A phenylalanine on one of the target's helices marked this site, with a tyrosine, two tryptophans and several charged side chains across the surrounding helical surface. The target was an SRCR domain-containing protein from Nitunavirus, possibly just one domain of it, and the binder was a 124-residue nanobody.

Target sequence: MDKLKEIEIIKVAMFNYLTNQEETLRLLQESGKDASGLIEWRRDTADVYSKVCEKYWNLKWQRDEESEEDTV

Starting nanobody: QVQLQESGGGLVQAGESLRLSCAASGGLFSIAVMGWFRQAPGKEREFVASIRWFGDTTYAMDFVKGRFTISRDNSKNTLYLQMNSLKPEDTAVYYCAASSGSRLSRREEDYDYWGQGTQVTVSS

Backbone model:
Amino acid sequence: MDKLKEIEIIKVAMFNYLTNQEETLRLLQESGKDASGLIEWRRDTADVYSKVCEKYWNLKWQRDEESEEDTV
Amino acid sequence: QVQLQESGGGLVQAGESLRLSCAASGGLFSIAVMGWFRQAPGKEREFVASIRWFGDTTYAMDFVKGRFTISRDNSKNTLYLQMNSLKPEDTAVYYCAASSGSRLSRREEDYDYWGQGTQVTVSS
């Protein structure tokens, strides 16, 4: 599997995970339940997502430069 | 793919407040950072502020610190810019932008997707 495709799949999976975590956090807080563990875990997960996004962007940038000969 | 639509612009008097919105749709999983730029008549487009889509990390230019607040609501896929204490020099077209990379960049070229802009006019 192409490395760019692998990191994109991971990026998309983490996006969906973080979106679901945010919804869960909202529901816990609205019902007055303790959300402190999820708040901490989500913070760490968001930091990991940022690293995945940066790796994706750097790889995509390099790939785009390597293939620019095909556009003229 | 990702589509961005700004709203909330208009005519206000100096000292007043205005909140801009940017609705994001399509390919949302491509978004890691969103930001605001602005372009005054006859000037280059300039960076205002940016925010990570997950987490609360923000970056803003000094000329707007304390007056403008960038925020997001992921349940509505919407980016906001709260603009307080508006001055005539804030008059510009305001653009929403998004990037698939995590860098809170001031550079236009680091943003992959752009809205069409919303006019903000501040009269004295």

All structures and binding outcomes here were computed, and none was measured. Numbering runs sequentially along each chain, not by an antibody scheme. Every substitution was made in the binder, and each mutant was compared with the parent sequence, the best design up to that point.

## Mutant 1

In CDR1, Phe29 went to Ile and Ser30 to Gly. Both had backbone hydrogen bonds to target Lys11, and Phe29 lay against target Val12 and Phe15. Predicted binding was essentially unchanged, and the parent stayed. Ile29 kept the hydrophobic contacts but lost its hydrogen bond, while binder Ser100 left target Tyr56. Gly30 kept its bond, which needed no side chain.

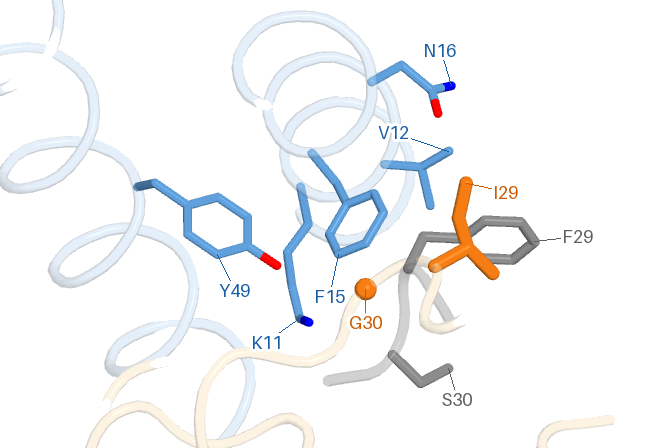
Phe29 to Ile and Ser30 to Gly near target Lys11, Val12 and Phe15, with old side chains gray, new ones orange and target residues blue. These views use one predicted model apiece and draw its polar contacts as dashes; the text counts only contacts that most of the models share.

## Mutant 2

Phe54 to Tyr in CDR2 was paired with Ser100 to Asn in CDR3. Phe54 had nestled against target Phe15, Leu18 and Tyr49, and Ser100 against target Tyr56. The mutant scored far below the parent and had no reliable pose. An added hydroxyl may have suited the hydrophobic patch poorly, though Asn100 could also have been responsible.

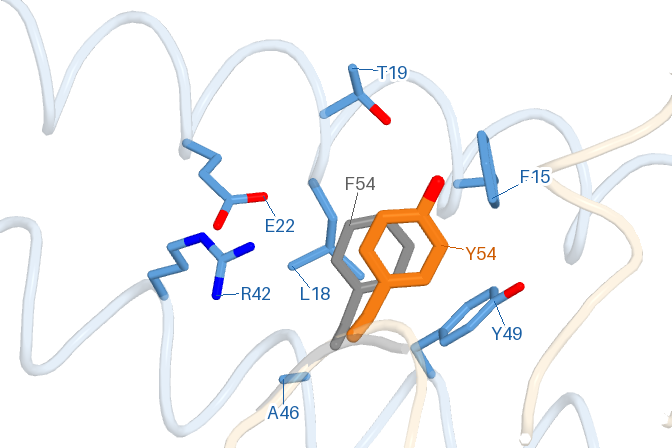
Phe54 to Tyr, overlaid on the parent's pose, beside target Phe15, Leu18 and Tyr49.

## Mutant 3

Phe54 to Arg replaced the same ring, and Ser102 to Lys replaced a CDR3 residue hydrogen-bonded to target Glu54 and the backbone of target Ser50. The pair was predicted to bind worse. Its placement was uncertain, but long, charged side chains plausibly fitted neither a hydrophobic patch nor a serine's close polar contacts.

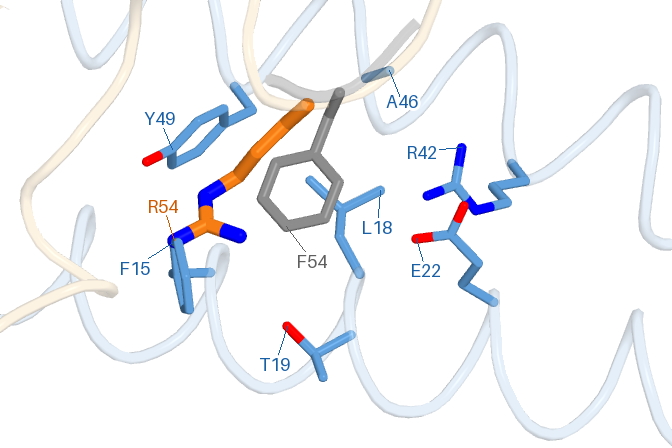
Phe54 to Arg, overlaid on the parent's pose, near target Phe15, Leu18 and Tyr49.

## Mutant 4

Phe54 to Val and Ser100 to Gly shrank the residues facing the target's Phe15 patch and Tyr56, respectively. Predicted binding was sharply reduced. No dependable structure emerged, although valine, while hydrophobic, would be expected to cover less surface than phenylalanine.

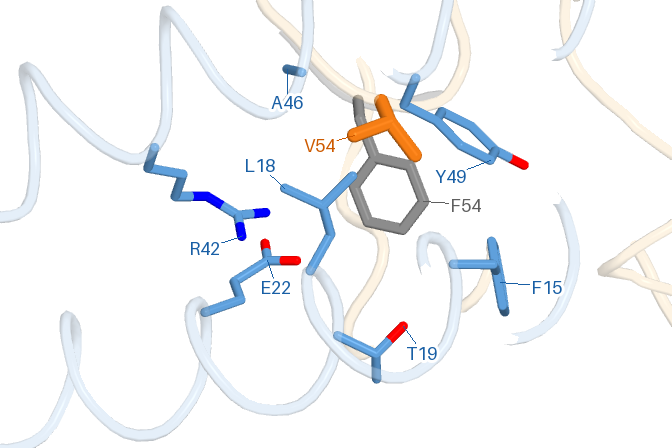
Phe54 to Val with target Phe15, Leu18 and Tyr49.

## Mutant 5

Phe54 to Trp enlarged the ring at that patch, while Gly101 to Asp altered a CDR3 residue that grazed target Cys53, Glu54 and Trp57. The mutant was predicted to destabilize the complex greatly and could not be placed with confidence. The indole may have been too bulky, or target Glu54 may have repelled the aspartate.

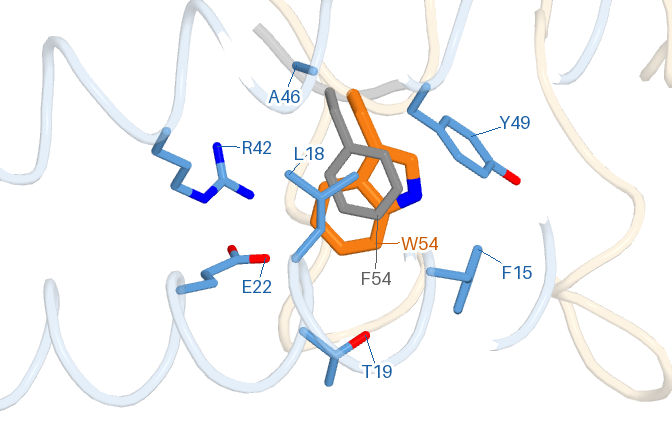
Phe54 to Trp among target Phe15, Leu18 and Tyr49.

## Mutant 6

Ser30, whose backbone bonded to target Lys11, became Asp, and Phe54, at the hydrophobic patch, became Gln. This mutant scored far below the parent, with its pose unresolved. A polar amide was probably a poor substitute for the ring, though its effect could not be separated from that of Asp30.

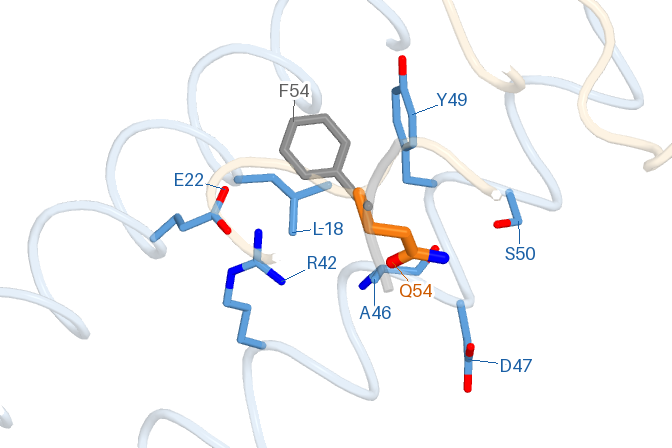
Phe54 to Gln, overlaid on the parent's pose, near target Leu18, Ala46 and Tyr49.

## Mutant 7

Ile31 to His changed a CDR1 residue whose backbone bonded to target Tyr49, and Ser102 to Asp removed the serine bonded to target Ser50 and Glu54. Predicted binding was reduced, and the docking was uncertain. Aspartate cannot donate a side-chain hydrogen bond as serine does, and both charged replacements at 102 had now appeared in weaker mutants.

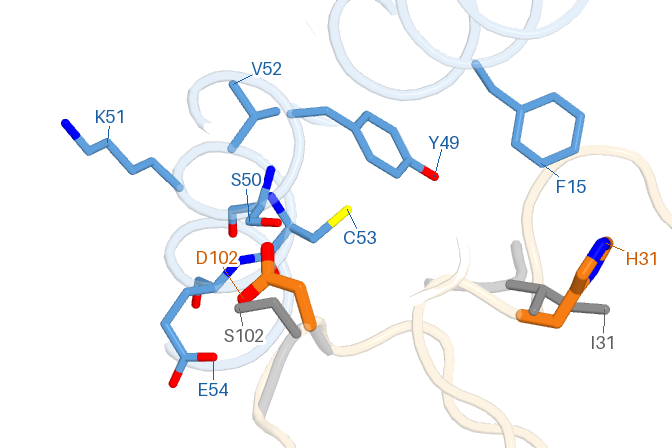
Ser102 to Asp and Ile31 to His, overlaid on the parent's pose, by target Tyr49, Ser50 and Glu54.

## Mutant 8

Ser30 to Asp, beside target Lys11, returned with Arg103 to Lys in CDR3. Arg103 had only brushed target Glu54 and Trp57. The mutant was predicted to bind much worse and gave no trustworthy pose. The original contacts did not explain so large a drop.

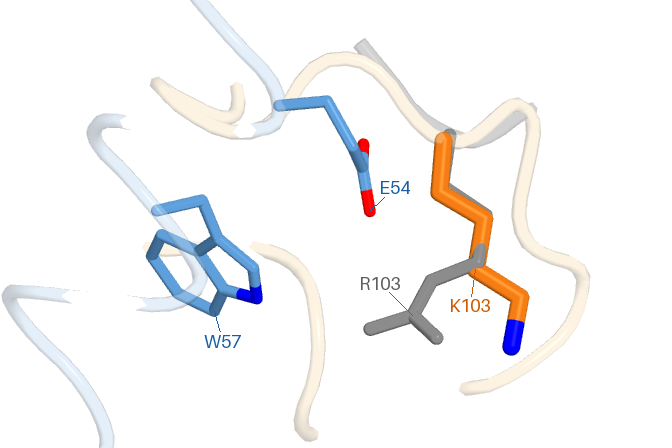
Arg103 to Lys, overlaid on the parent's pose, near target Glu54 and Trp57.

## Mutant 9

Phe29 to Trp was combined with Gly55 to Arg in CDR2. Phe29 had rested on target Val12 and Phe15, while Gly55 scarcely reached target Arg42. The modelled interface improved, and this mutant became the parent sequence.

Trp29 kept the old contacts, extended across target Glu8, Lys11 and Tyr56, and added a backbone hydrogen bond to target Tyr49. Arg55 lay along target Arg43 and Ala46 and formed a salt bridge with target Asp47, despite the like charge of Arg43. Broader ring coverage, the new ion pair or both could have accounted for the gain.

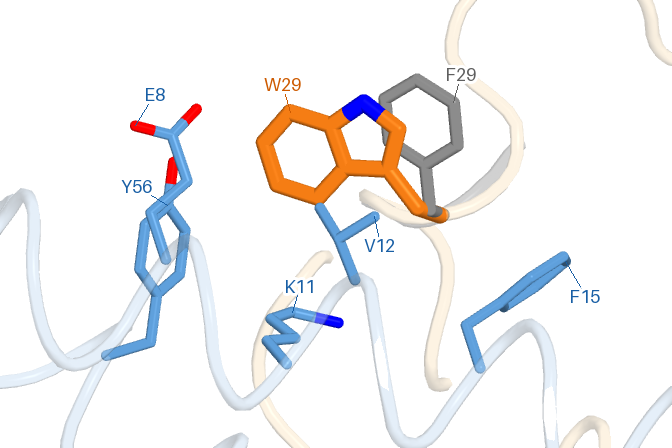
Phe29 to Trp with target Glu8, Lys11, Val12, Phe15 and Tyr56.

## Mutant 10

Leu28 to Thr in CDR1 came with Asp112 to Asn in CDR3. Leu28 had touched target Phe15, and Asp112 target Trp57. Predicted binding fell steeply. With no reliable pose, it was unclear why these modest changes cost so much in this parent.

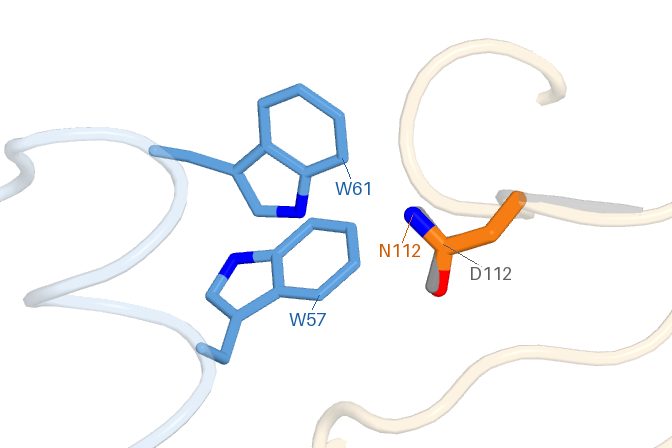
Asp112 to Asn, overlaid on the parent's pose, beside target Trp57 and Trp61.

## Mutant 11

In CDR3, Gly101 went to Leu and Arg106 to Lys. Gly101 had skimmed target Cys53 and Trp57, and Arg106 had no lasting contact. The mutant scored below the parent. Leu101 settled against target Trp57 and Lys106 stayed free, but binder Ser100 lost target Tyr56. Replacing the flexible glycine may have shifted the loop.

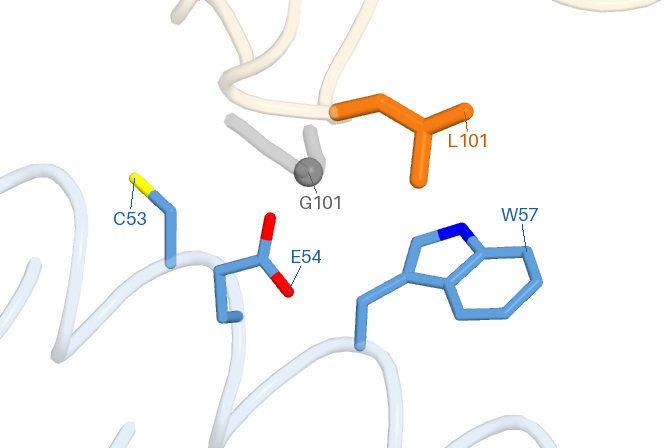
Gly101 to Leu near target Cys53, Glu54 and Trp57.

## Mutant 12

Trp29 to Phe reversed the enlargement of the ring spanning target Glu8 to Phe15 and Tyr56. Val33 to Pro changed a CDR1 residue with no steady contact. The pair was predicted to destabilize the complex severely, and its pose was doubtful. Since phenylalanine had docked in the starting design, proline distorting the loop was a plausible contributor.

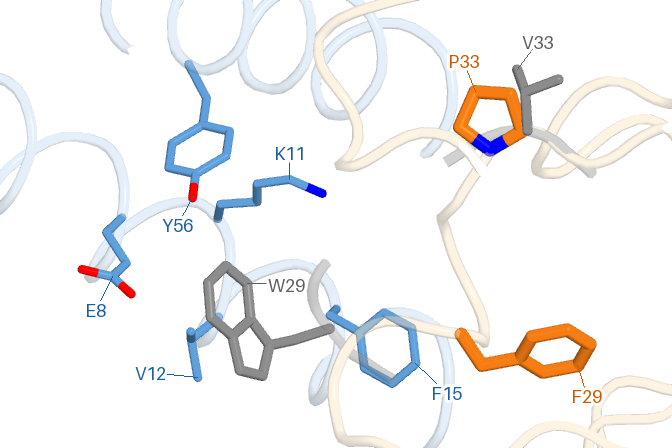
Trp29 to Phe and Val33 to Pro, overlaid on the parent's pose, by target Lys11, Val12, Phe15 and Tyr56.

## Mutant 13

Phe54 to Tyr, facing target Phe15, Leu18 and Tyr49, was paired with Ser105 to Arg, a CDR3 position without regular contact. The mutant was predicted to bind far worse, with no settled pose. A second large loss with a different partner strengthened the suspicion that the hydroxyl was unwelcome.

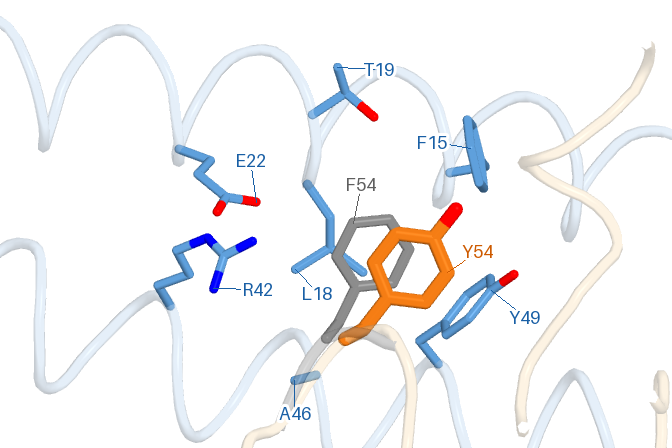
Phe54 to Tyr, overlaid on the parent's pose, against target Phe15, Leu18 and Tyr49.

## Mutant 14

Arg55 to His replaced the partner of target Asp47, and Gly101 to Leu again added bulk near target Cys53 and Trp57. Predicted binding was greatly reduced, and no convincing pose was found. The drop exceeded that of the earlier Leu101 mutant, suggesting that a shorter, mostly neutral histidine could not sustain the salt bridge.

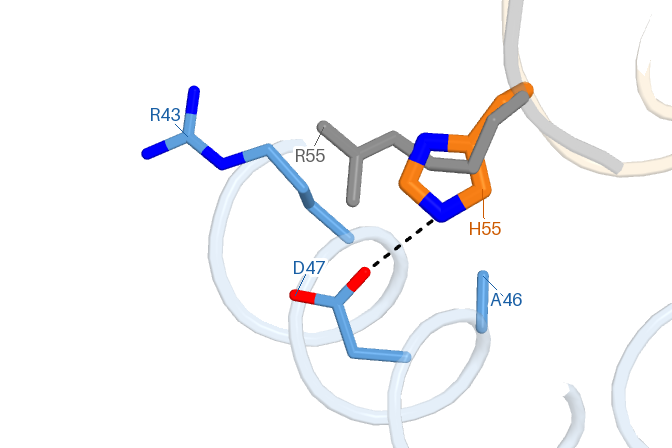
Arg55 to His with target Arg43, Ala46 and Asp47.

## Mutant 15

Trp29 to Glu and Trp53 to Asn, the latter in CDR2, replaced binder rings that both leaned on target Phe15. The mutant scored far below the parent and lacked a credible pose. The polar replacements probably left much of that hydrophobic surface uncovered.

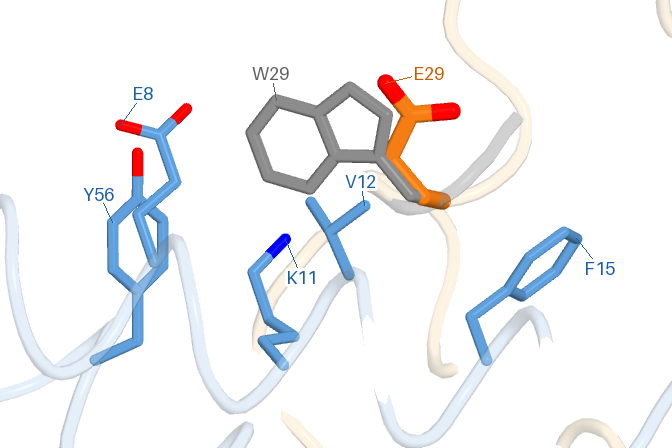
Trp29 to Glu near target Glu8, Lys11, Val12, Phe15 and Tyr56.

## Mutant 16

Ser30 to Glu was joined by Thr57 to Asp in CDR2. In this parent Ser30 only grazed target Lys11, and Thr57 had no consistent contact. The mutant was predicted to bind better and became the parent sequence.

Glu30 made a backbone hydrogen bond to target Lys11, a hydrogen bond to target Tyr56 and a salt bridge with target Lys60. Its length may have allowed contacts beyond aspartate's reach, although Asp30 had been tried with other partners in an earlier parent. Binder Asp57 stayed off the target, making Glu30 the likelier contributor. In the binder's framework, Asn74 gained a hydrogen bond to target Arg42 and Asp73 approached the like-charged target Glu22. Binder Asp112 left target Trp57.

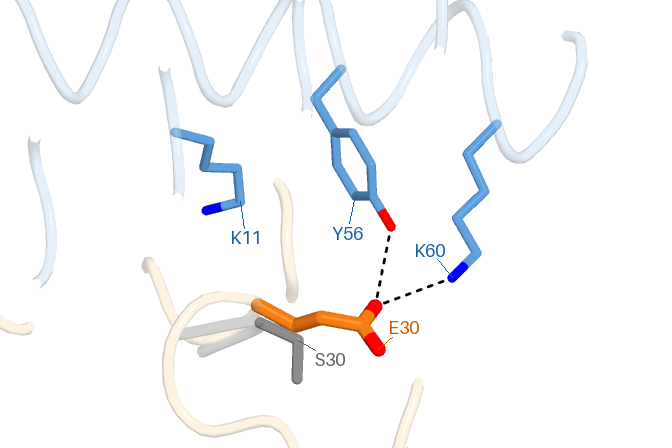
Ser30 to Glu with target Lys11, Tyr56 and Lys60.

## Mutant 17

Leu28 to Thr and Asp112 to Asn were tried together again. Leu28 still touched target Phe15, while Asp112 now lay against target Trp61. The mutant scored above the parent and replaced it. Thr28 and Asn112 kept those same partners, so the contacts did not explain the gain. The contrast with mutant 10 suggested that the pair's effect depended on Glu30, Asp57 or both.

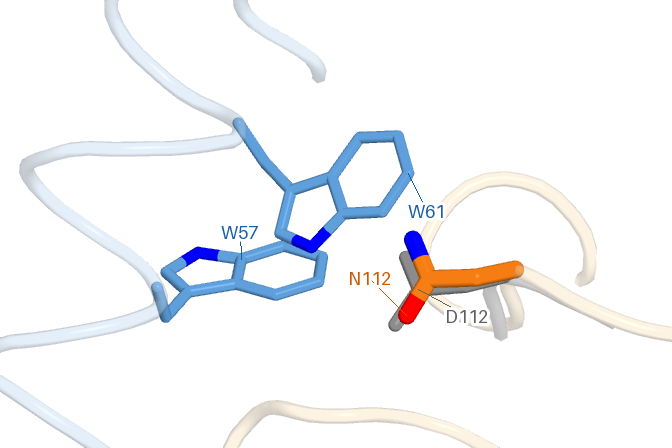
Asp112 to Asn near target Trp57 and Trp61.

## Mutant 18

In CDR2, Phe54 went to Val and Tyr59 to Phe. Phe54 still met target Phe15, Leu18 and Tyr49, while Tyr59 had no stable contact. The modelled interface deteriorated.

Val54 kept those partners and added a backbone hydrogen bond to target Arg42, and Phe59 stayed clear. Binder Glu30 regained its salt bridge to target Lys60, which had lapsed in the parent. However, binder Thr28 lost target Phe15, and binder Trp29 lost its backbone bonds to target Lys11 and Tyr49. The smaller side chain may have let the binder shift, loosening CDR1.

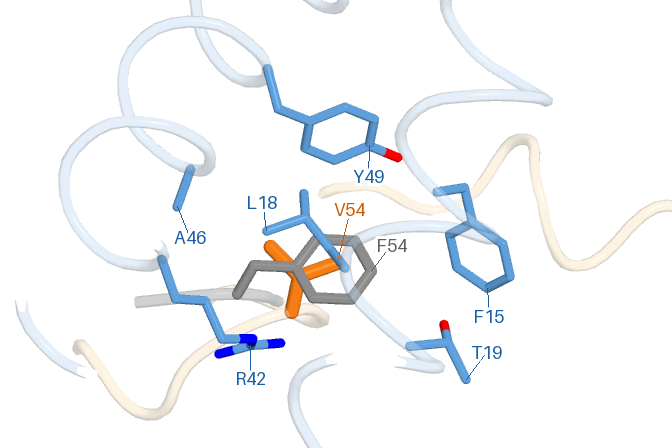
Phe54 to Val beside target Phe15, Leu18, Arg42 and Tyr49.

## Mutant 19

Ala32 to Phe changed a CDR1 residue resting on target Cys53, and Asp110 to Thr a CDR3 residue just brushing target Trp57. Predicted binding was heavily reduced.

Phe32 spread over target Tyr49, Ser50 and Cys53, Thr110 stayed marginal, and binder Arg52 gained a hydrogen bond to target Ser50. But binder Thr28 left target Phe15, and hydrogen bonds from binder Trp29 to target Lys11 and binder Ser102 to the target Ser50 backbone disappeared. The ring probably wedged into a space suited to a methyl group.

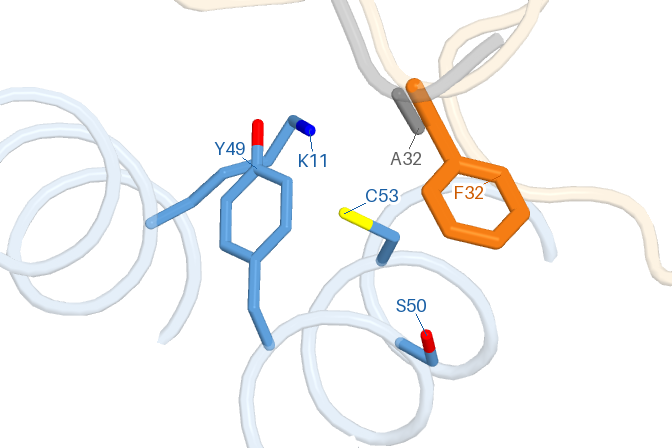
Ala32 to Phe with target Tyr49, Ser50 and Cys53.

## What the target wanted

Mutant 17 was the best design and was predicted to bind far better than the start, with a confidently modelled interface. It carried Leu28 to Thr, Phe29 to Trp, Ser30 to Glu, Gly55 to Arg, Thr57 to Asp and Asp112 to Asn.

Final nanobody: QVQLQESGGGLVQAGESLRLSCAASGGTWEIAVMGWFRQAPGKEREFVASIRWFRDDTYAMDFVKGRFTISRDNSKNTLYLQMNSLKPEDTAVYYCAASSGSRLSRREEDYNYWGQGTQVTVSS

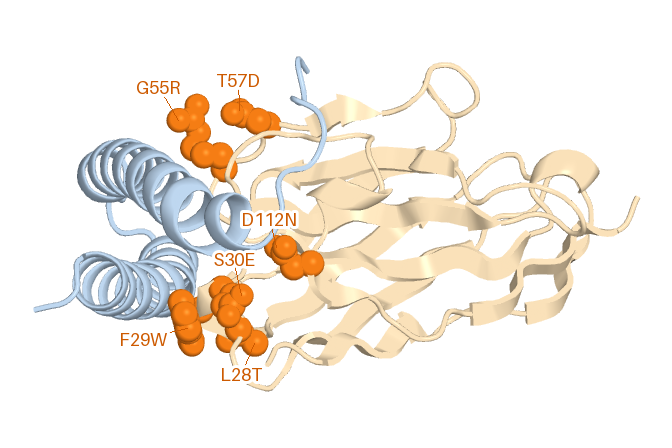
The whole final complex, with the target pale blue, the binder pale orange and side chains that differ from the start as orange spheres.

Substitutions always came in pairs, so single-position preferences were inferences. The predictions favored an aromatic cluster of binder Trp29, Trp53 and Phe54 around target Phe15, with CDR1 backbone bonds to target Lys11 and Tyr49. Around it they favored long polar side chains: binder Arg55 reaching target Asp47, binder Glu30 reaching target Tyr56, and framework Arg72 pairing with target Glu22. Binder Thr28 and Asn112 were favored only in the later parent.

Small residues suited the close approach to target Ser50, Cys53 and Glu54, namely alanine at binder position 32, glycine at 101 and a hydrogen-bonding serine at 102. The predictions argued against bulk or charge at those positions, against polar replacements in the aromatic cluster, and against every tested replacement of binder Phe54.